The binder covers a patch on a DinB superfamily metal-dependent hydrolase from Paenibacillus, where two stretches of the chain meet, each made of helical and loop residues. The binder is an 80-residue minibinder.

Target sequence: MNNDWLCKLIDYHFWAIDAWLAYLKQMEEDVLYTPVPGVFPTIGETLAHLADVDGLWLSRLRQIPYPMERSEQPSIEELKQRFDRLRADYSLFLQRVSAGDRITYSNSKGEVFSNSILEVVQHLSNHGTYHLGNIASMMRHWSVSGASTDFIYYLRLAEGE

Starting binder sequence: MEEKRKLSFVQKLELIDELVRKALEELGISLSDEEVREIVGEKEWQAMKDIILFGPVSERDIEKAFRVARRLLEEAARRR

Co-folded model of the target and the binder:
């Protein structure tokens, strides 16, 4: 496997998040913090968590701290800026590495792990899909469809330009 | 004179529910949101709601959303 697939996974990851942000931006911003059953109490908190996790993994991948400061309840614009910067920085990182390269990192308990970059990028894609699915489910409590972010749809858009 | 109002997300949901309820009543039919989506299509039904959900709402937007809702519900009833 080469870096083309890693770049595709990361591009899809941020494309799907951006599709949701664009959809939400068209709505009343109070949707972000309107309580609804889910893994997190609100859509905004779900997105903030996703950005936090993406930042954490980039700091591990680079072995250089990544900025993690944010508002407790970020606006749609703050979320978009944060994800845009993450997308750019992931792109730059992936230009410098190979899928088989390994990283070593510690969790908050000091336990040490080792993974390939391919494994980490796949995890990020899975984690993103999981939480965007949670958001889609939250929207269905209100009988709202949300954004269309199927991976196969993304692939068709990329080919049919 | 047409005026656009900024409604909260919940207020918009309530408005959509009212429009659909009135359309169902006028047509004398009973269909759930899930039934309509399955029969006439997810995108078409959501596009009706998006007339209200996206941006400030005018009386013209309300009239358009109602007209589209009525048409889609009538089609769904015929195809059921």
């Amino acid at each position: 496997m080469n870096n083309d697939w890693l770049c595709k996974l990361i591009d899809y990851h941020f494309w799907a998040i951006d599709a949701w942000l664009a959809y939400l931006k068209q709505m009343e911003e109070d949707v972000l913090y309107t309580p609804v059953p889910g893994v997190f109490p609100t859509i905004g908190e779900t997105l903030a968590h996703l950005a936090d996790v993406d930042g954490l993994w980039l700091s591990r991948l680079r072995q250089i701290p990544y900025p993690m400061e944010r508002s407790e309840q970020p606006s749609i614009e703050e979320l978009k800026q944060r994800f845009d910067r993450l997308r750019a920085d992931y792109s730059l990182f992936l230009q410098r590495v190979s899928a088989g390269d390994r990283i070593t990192y510690s969790n908050s308990k000091g336990e040490v792990f080792s993974n390939s970059i391919l494994e980490v990028v796949q995890h990020l894609s899975n984690h993103g899909t999981y939480h965007l699915g949670n958001i889609a489910s939250m929207m269905r409590h209100w009988s709202v469809s949300g954004a269309s972010t199927d991976f196969i749809y993304y692939l068709r858009l990329a080919e049919g330009e | 004179m047409e005026e656009k109002r900024k409604l909260s997300f919940v207020q918009k949901l309530e408005l959509i529910d009212e429009l659909v309820r009135k359309a169902l009543e006028e047509l004398g039919i009973s269909l759930s949101d899930e039934e309509v989506r399955e029969i006439v299509g997810e995108k078409e039904w959501q596009a009706m709601k998006d007339i209200i959900l996206f941006g400030p709402v005018s009386e013209r937007d309300i009239e358009k959303a109602f007209r589209v809702a009525r048409r889609l519900l009538e089609e769904a009833a015929r195809r059921r």

All structures and outcomes here come from computation, and no affinity has been measured. Each step makes substitutions in the binder and is compared with the working design, the best one so far.

Step 1 combines F9D and D50H. F9, in the binder's first helix, packs against target M27, V31 and W142 and forms a backbone hydrogen bond with D30, while D50, in the third helix, grazes target Y23. The takeaway is that predicted binding deteriorates sharply. No reliable pose emerges. A carboxylate probably suits the nonpolar patch poorly, although the two substitutions cannot be separated.

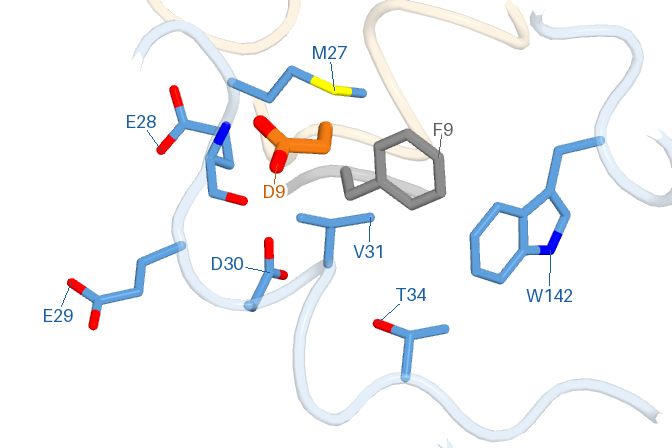
F9D laid onto the earlier pose near target M27, V31 and W142, with the old side chain gray, the new one orange and target residues blue. Only one of the repeated predictions is pictured each time, with dashes for its possible hydrogen bonds; the text goes by what most predictions agree on, which may be fewer bonds.

Step 2 pairs F9L, at the same patch, with F54Y. Binder F54 lies in a loop and rests on target Y23, Q26 and M27. The consequence is greatly weakened binding in the model. The variant cannot be placed with confidence. Either the smaller leucine or the added hydroxyl could disturb the packing.

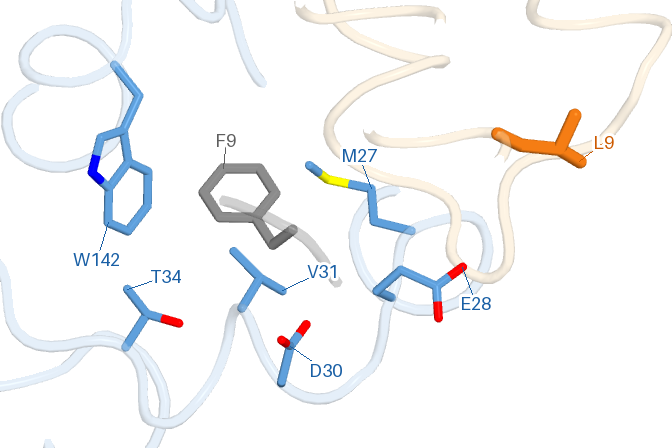
F9L laid onto the earlier pose, with target M27, V31 and W142.

Step 3 introduces K12Y and Q46M. In the first helix, K12 packs against target E28 and forms a salt bridge with it. In the third, Q46 lies on target V144 and S145, hydrogen bonding to the latter. Following these substitutions, the binder is predicted to bind more weakly. Y12 only brushes target V144, and M46 skims S143 to S145. Binder F9 and V10 gain contacts with target D30, but E42 and G55 lose hydrogen bonds. Removing two polar pairings plausibly explains the decline, in unknown shares.

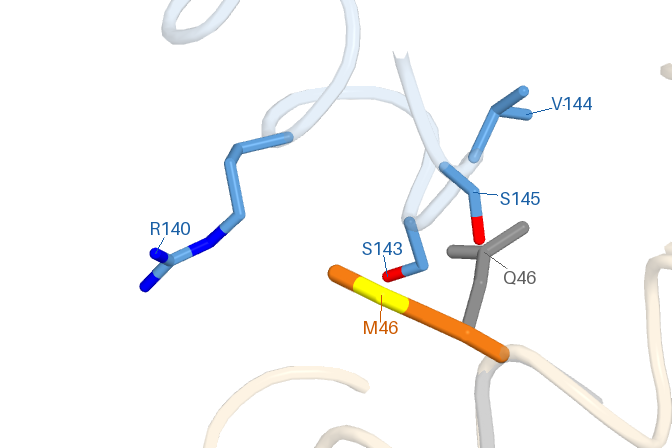
Q46M, with the old binder laid onto the new pose beside target R140 and S143 to S145.

Step 4 makes E42D. E42, in the third helix, forms a salt bridge with target R140 and a hydrogen bond with S145. The predicted outcome is a loss of affinity. D42 has no steady partner, and binder Q46 loses part of its hold on target V144 and S145. Aspartate keeps the charge but seems too short to reach.

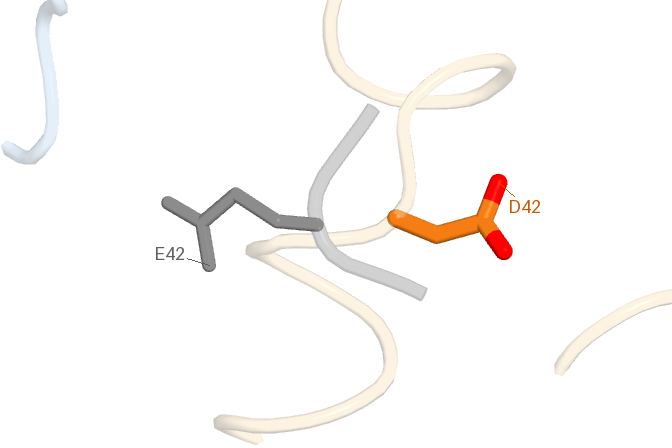
E42D, with the old binder laid onto the new pose and no target residue close enough to draw.

Step 5 makes L53N, replacing a third-helix leucine that packs against target M27 and V144. In summary, the prediction is a major setback. No dependable pose is found, probably because a polar amide is a poor partner for these nonpolar side chains.

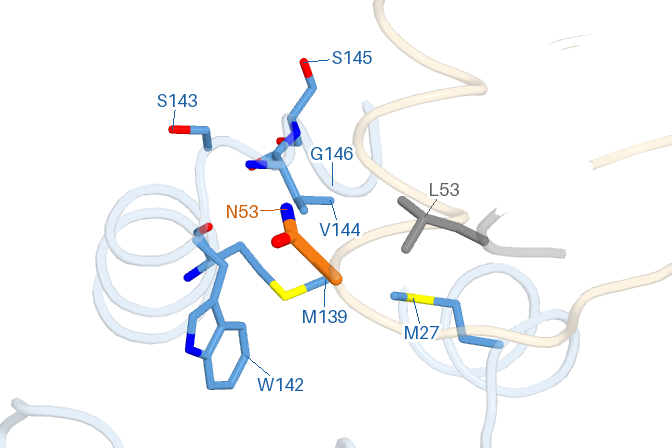
L53N laid onto the earlier pose, with target M27, W142 and V144.

Step 6 makes S8A in the loop before the first helix, where serine lightly touches target E28 and D30. Here the takeaway is a steep fall in computed binding. The pose becomes uncertain, which such faint contacts do not explain. The hydroxyl may help organize the start of the helix.

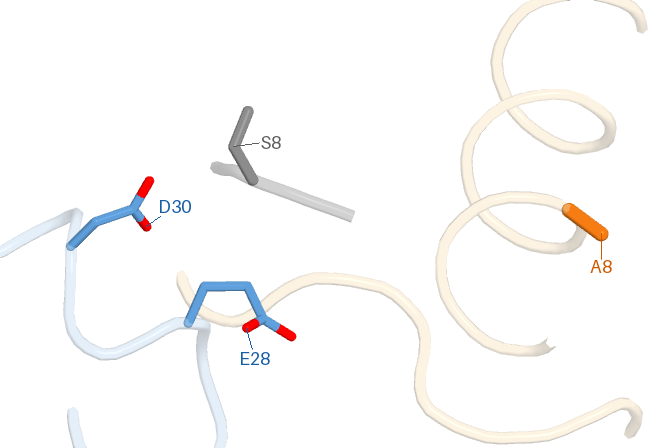
S8A laid onto the earlier pose, with target E28 and D30.

Step 7 combines F9L with K49R. F9 covers target M27, V31 and W142, and K49, in the third helix, hydrogen bonds to the backbone of target S143. The expected consequence is much weaker binding. There is no trustworthy pose. F9L is shared with step 2, which casts suspicion on it, but it has a companion both times.

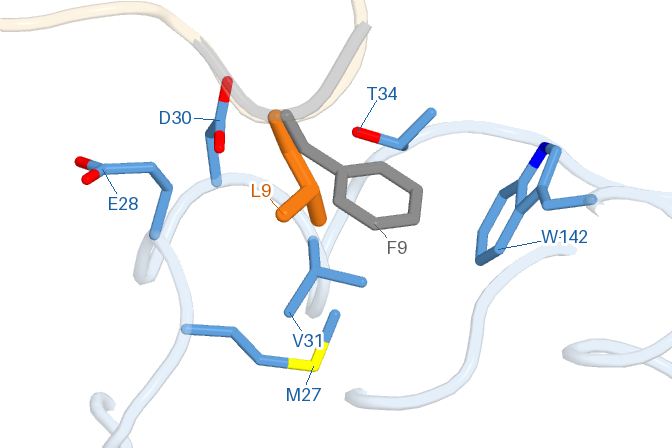
F9L laid onto the earlier pose, among target M27, D30, V31 and W142.

Step 8 pairs S8T with D50K. Binder S8 barely reaches target E28 and D30, and D50 barely reaches Y23. Following the pair, the binder is predicted to bind more strongly, and both substitutions enter the working design. T8 keeps the hydroxyl and the light contacts, while K50 packs against target Y23. Binder Q46 gains a hydrogen bond to the backbone of target S143, although E42 loses its bond to S145 and L53 its packing on M27. Lysine's long chain may suit the aromatic ring, but neither substitution can be credited alone.

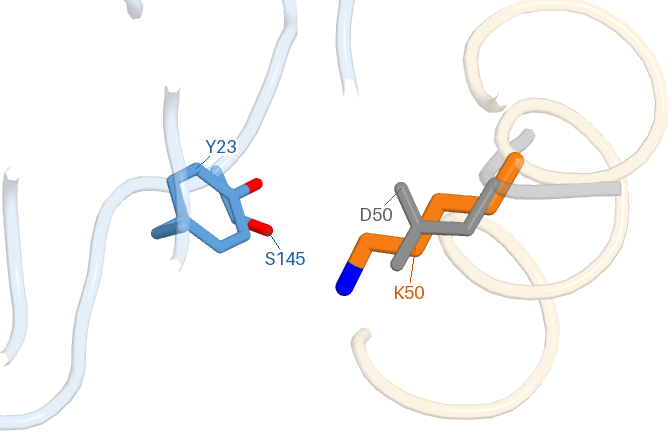
D50K with target Y23 and S145.

Step 9 makes G55Y. This loop glycine forms a backbone-to-backbone hydrogen bond with target Q26. The predicted outcome is a large loss of affinity. No confident placement results. The close backbone approach may leave no room for a ring, or may need a conformation that glycine adopts most easily.

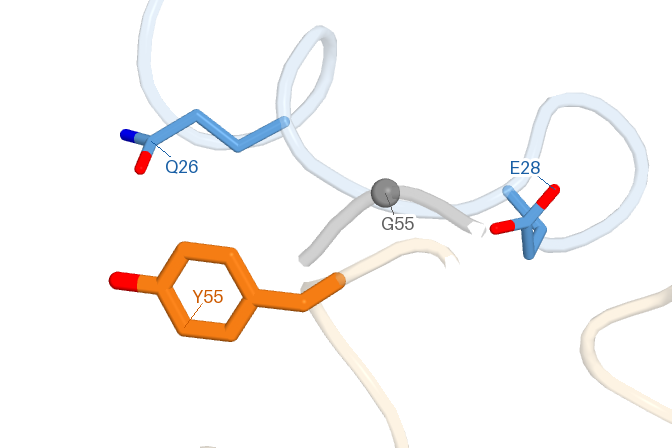
G55Y with target Q26 and E28.

Step 10 makes F54S, removing the ring that lies across target Y23, Q26 and M27. In summary, this is a modelled setback. S54 just touches target Q26, and is presumably too small to cover the same surface.

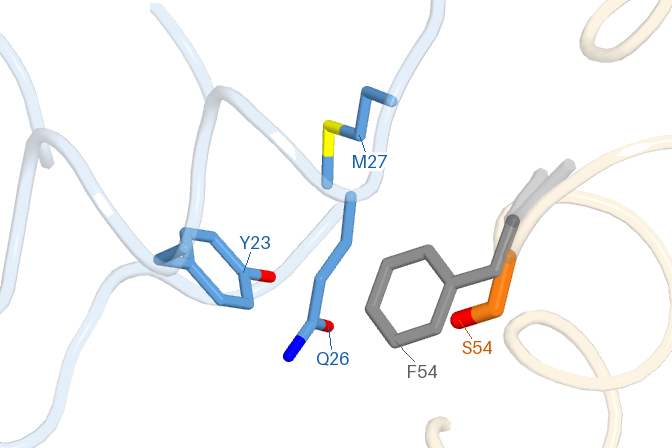
F54S with target Y23, Q26 and M27.

Step 11 makes F9N, alone, at the contact with target M27, V31 and W142. The takeaway is that predicted binding deteriorates severely. The model gives no reliable pose. Since asparagine is uncharged, losing the large nonpolar ring appears sufficient to undo the interface.

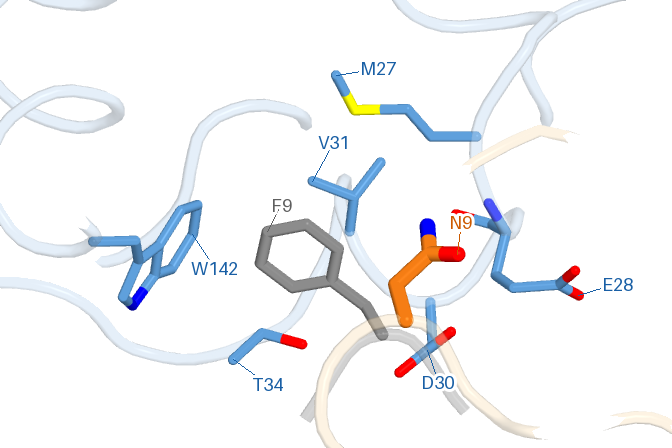
F9N laid onto the earlier pose, with target M27, V31 and W142.

Step 12 makes F54Q, again replacing the ring on target Y23, Q26 and M27. The computed consequence is weakened binding. Q54 packs against target Q26 and hydrogen bonds to it, but no longer covers Y23 or M27, and binder K50 also loses its packing on Y23. The new bond apparently cannot repay the lost nonpolar contact.

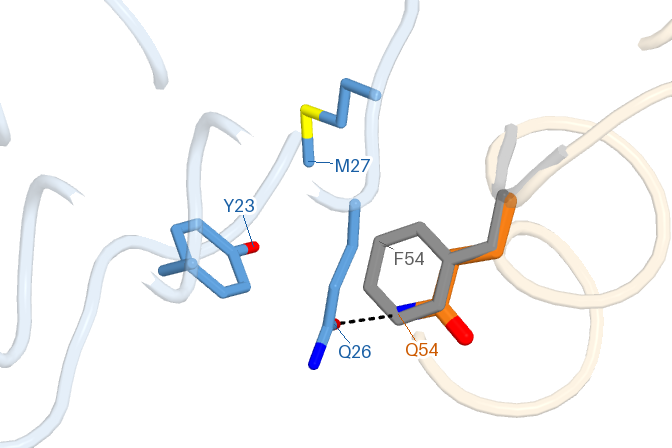
F54Q with target Y23, Q26 and M27.

Step 13 makes L53Y, where leucine now packs against target V144. Following L53Y, the binder is expected to bind far more weakly. Its position is unresolved. Together with L53N, this suggests a site that needs both leucine's moderate size and its nonpolar character.

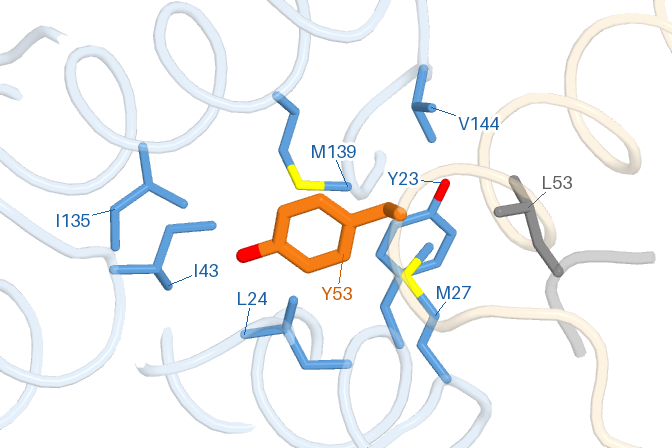
L53Y laid onto the earlier pose, with target Y23, M27, M139 and V144.

Step 14 combines R37A and E42L. R37, in the second helix, sits near the like charge of target R140, with which binder E42 forms its salt bridge. The predicted outcome is a heavy loss of affinity. Neither new residue keeps a steady contact, and binder Q46 loses its packing on target V144 and its bonds to the backbone of S143 and S145. As with E42D, the lost salt bridge is a likely contributor, although R37A may share the cost.

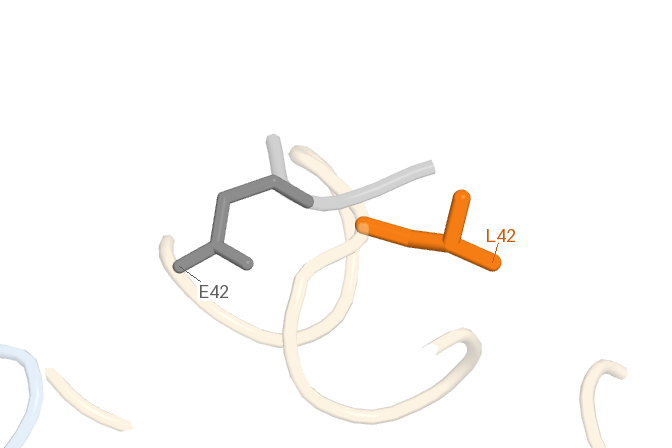
E42L, with the old binder laid onto the new pose and no target residue within drawing range.

Step 15 makes L7V in the loop before the first helix, where leucine grazes target E28. In summary, the prediction is an improvement, and V7 joins the working design. Valine touches target E28 just as lightly, so the contacts do not explain the gain.

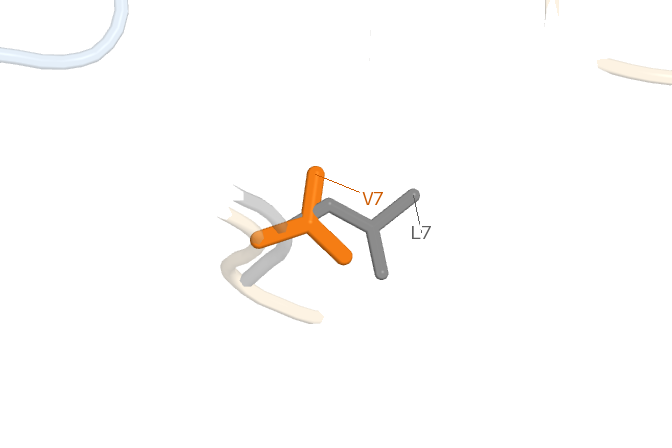
L7V, with no target residue near enough to draw.

Step 16 makes F9E. F9 now packs against target V31 and W142 and keeps its backbone bond with D30. The takeaway is a marked collapse in predicted binding. No credible pose remains. Glutamate probably fails to cover the nonpolar patch, and may also be repelled by target E28 and D30.

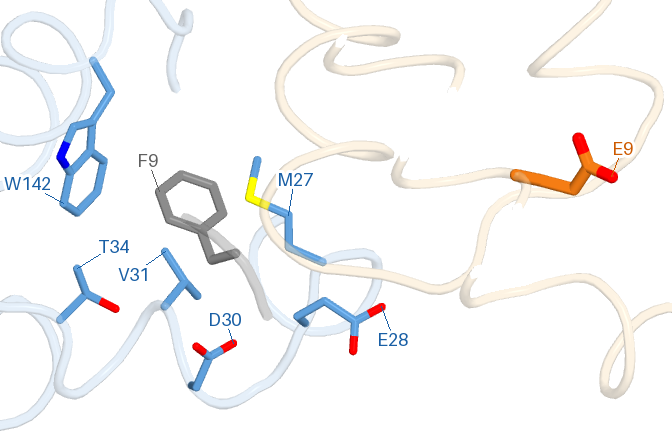
F9E laid onto the earlier pose, with target E28, D30, V31 and W142.

Step 17 pairs Q46E with L53F. Binder Q46 hydrogen bonds to target S143 and S145 and packs against V144 and S145, while L53 also contacts V144. The modelled consequence is drastically weakened binding. The pose is again uncertain. Glutamate lacks the amide's hydrogen bond donor and phenylalanine may crowd the site, so either could be responsible.

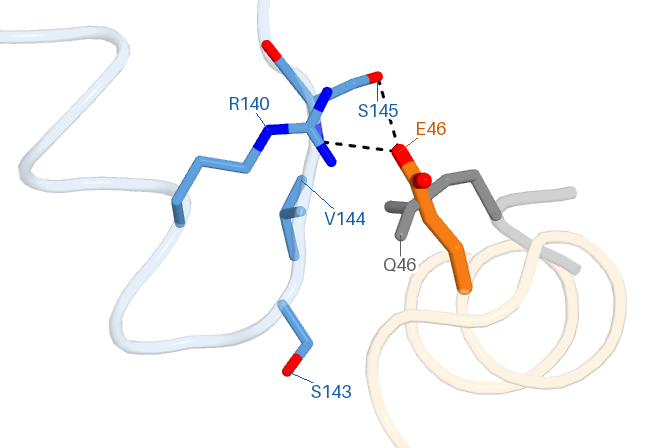
Q46E with target R140 and S143 to S145.

The best design overall is the one from step 15. It carries L7V, S8T and D50K, outranks the start and has a confidently predicted interface.

Final binder sequence: MEEKRKVTFVQKLELIDELVRKALEELGISLSDEEVREIVGEKEWQAMKKIILFGPVSERDIEKAFRVARRLLEEAARRR

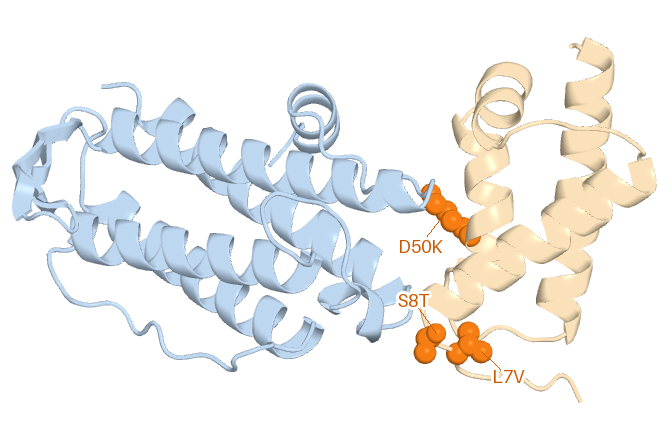
The final complex, with the target pale blue, the binder pale orange and the side chains that differ from the start as orange spheres.

The predictions favor a nonpolar core built from binder F9 on target V31 and W142, L53 on V144, and F54 across Y23, Q26 and M27, with binder L13 also on W142. Positions 9 and 54 do best with phenylalanine, position 53 with leucine, and position 55 with glycine for its backbone bond to target Q26.

Around this core, the model favors a full-length glutamate at binder position 42 to reach target R140. The best design also keeps K12 paired with target E28, and Q46 and K49 bonded to the target loop from S143 to S145, although these were only changed alongside other residues. It adds valine at 7, a hydroxyl-bearing threonine at 8, and lysine at 50 against target Y23 and S145. The predictions argue against polar replacements in the core, bulky rings at 53 or 55, a shortened acid at 42 and loss of the hydroxyl at 8.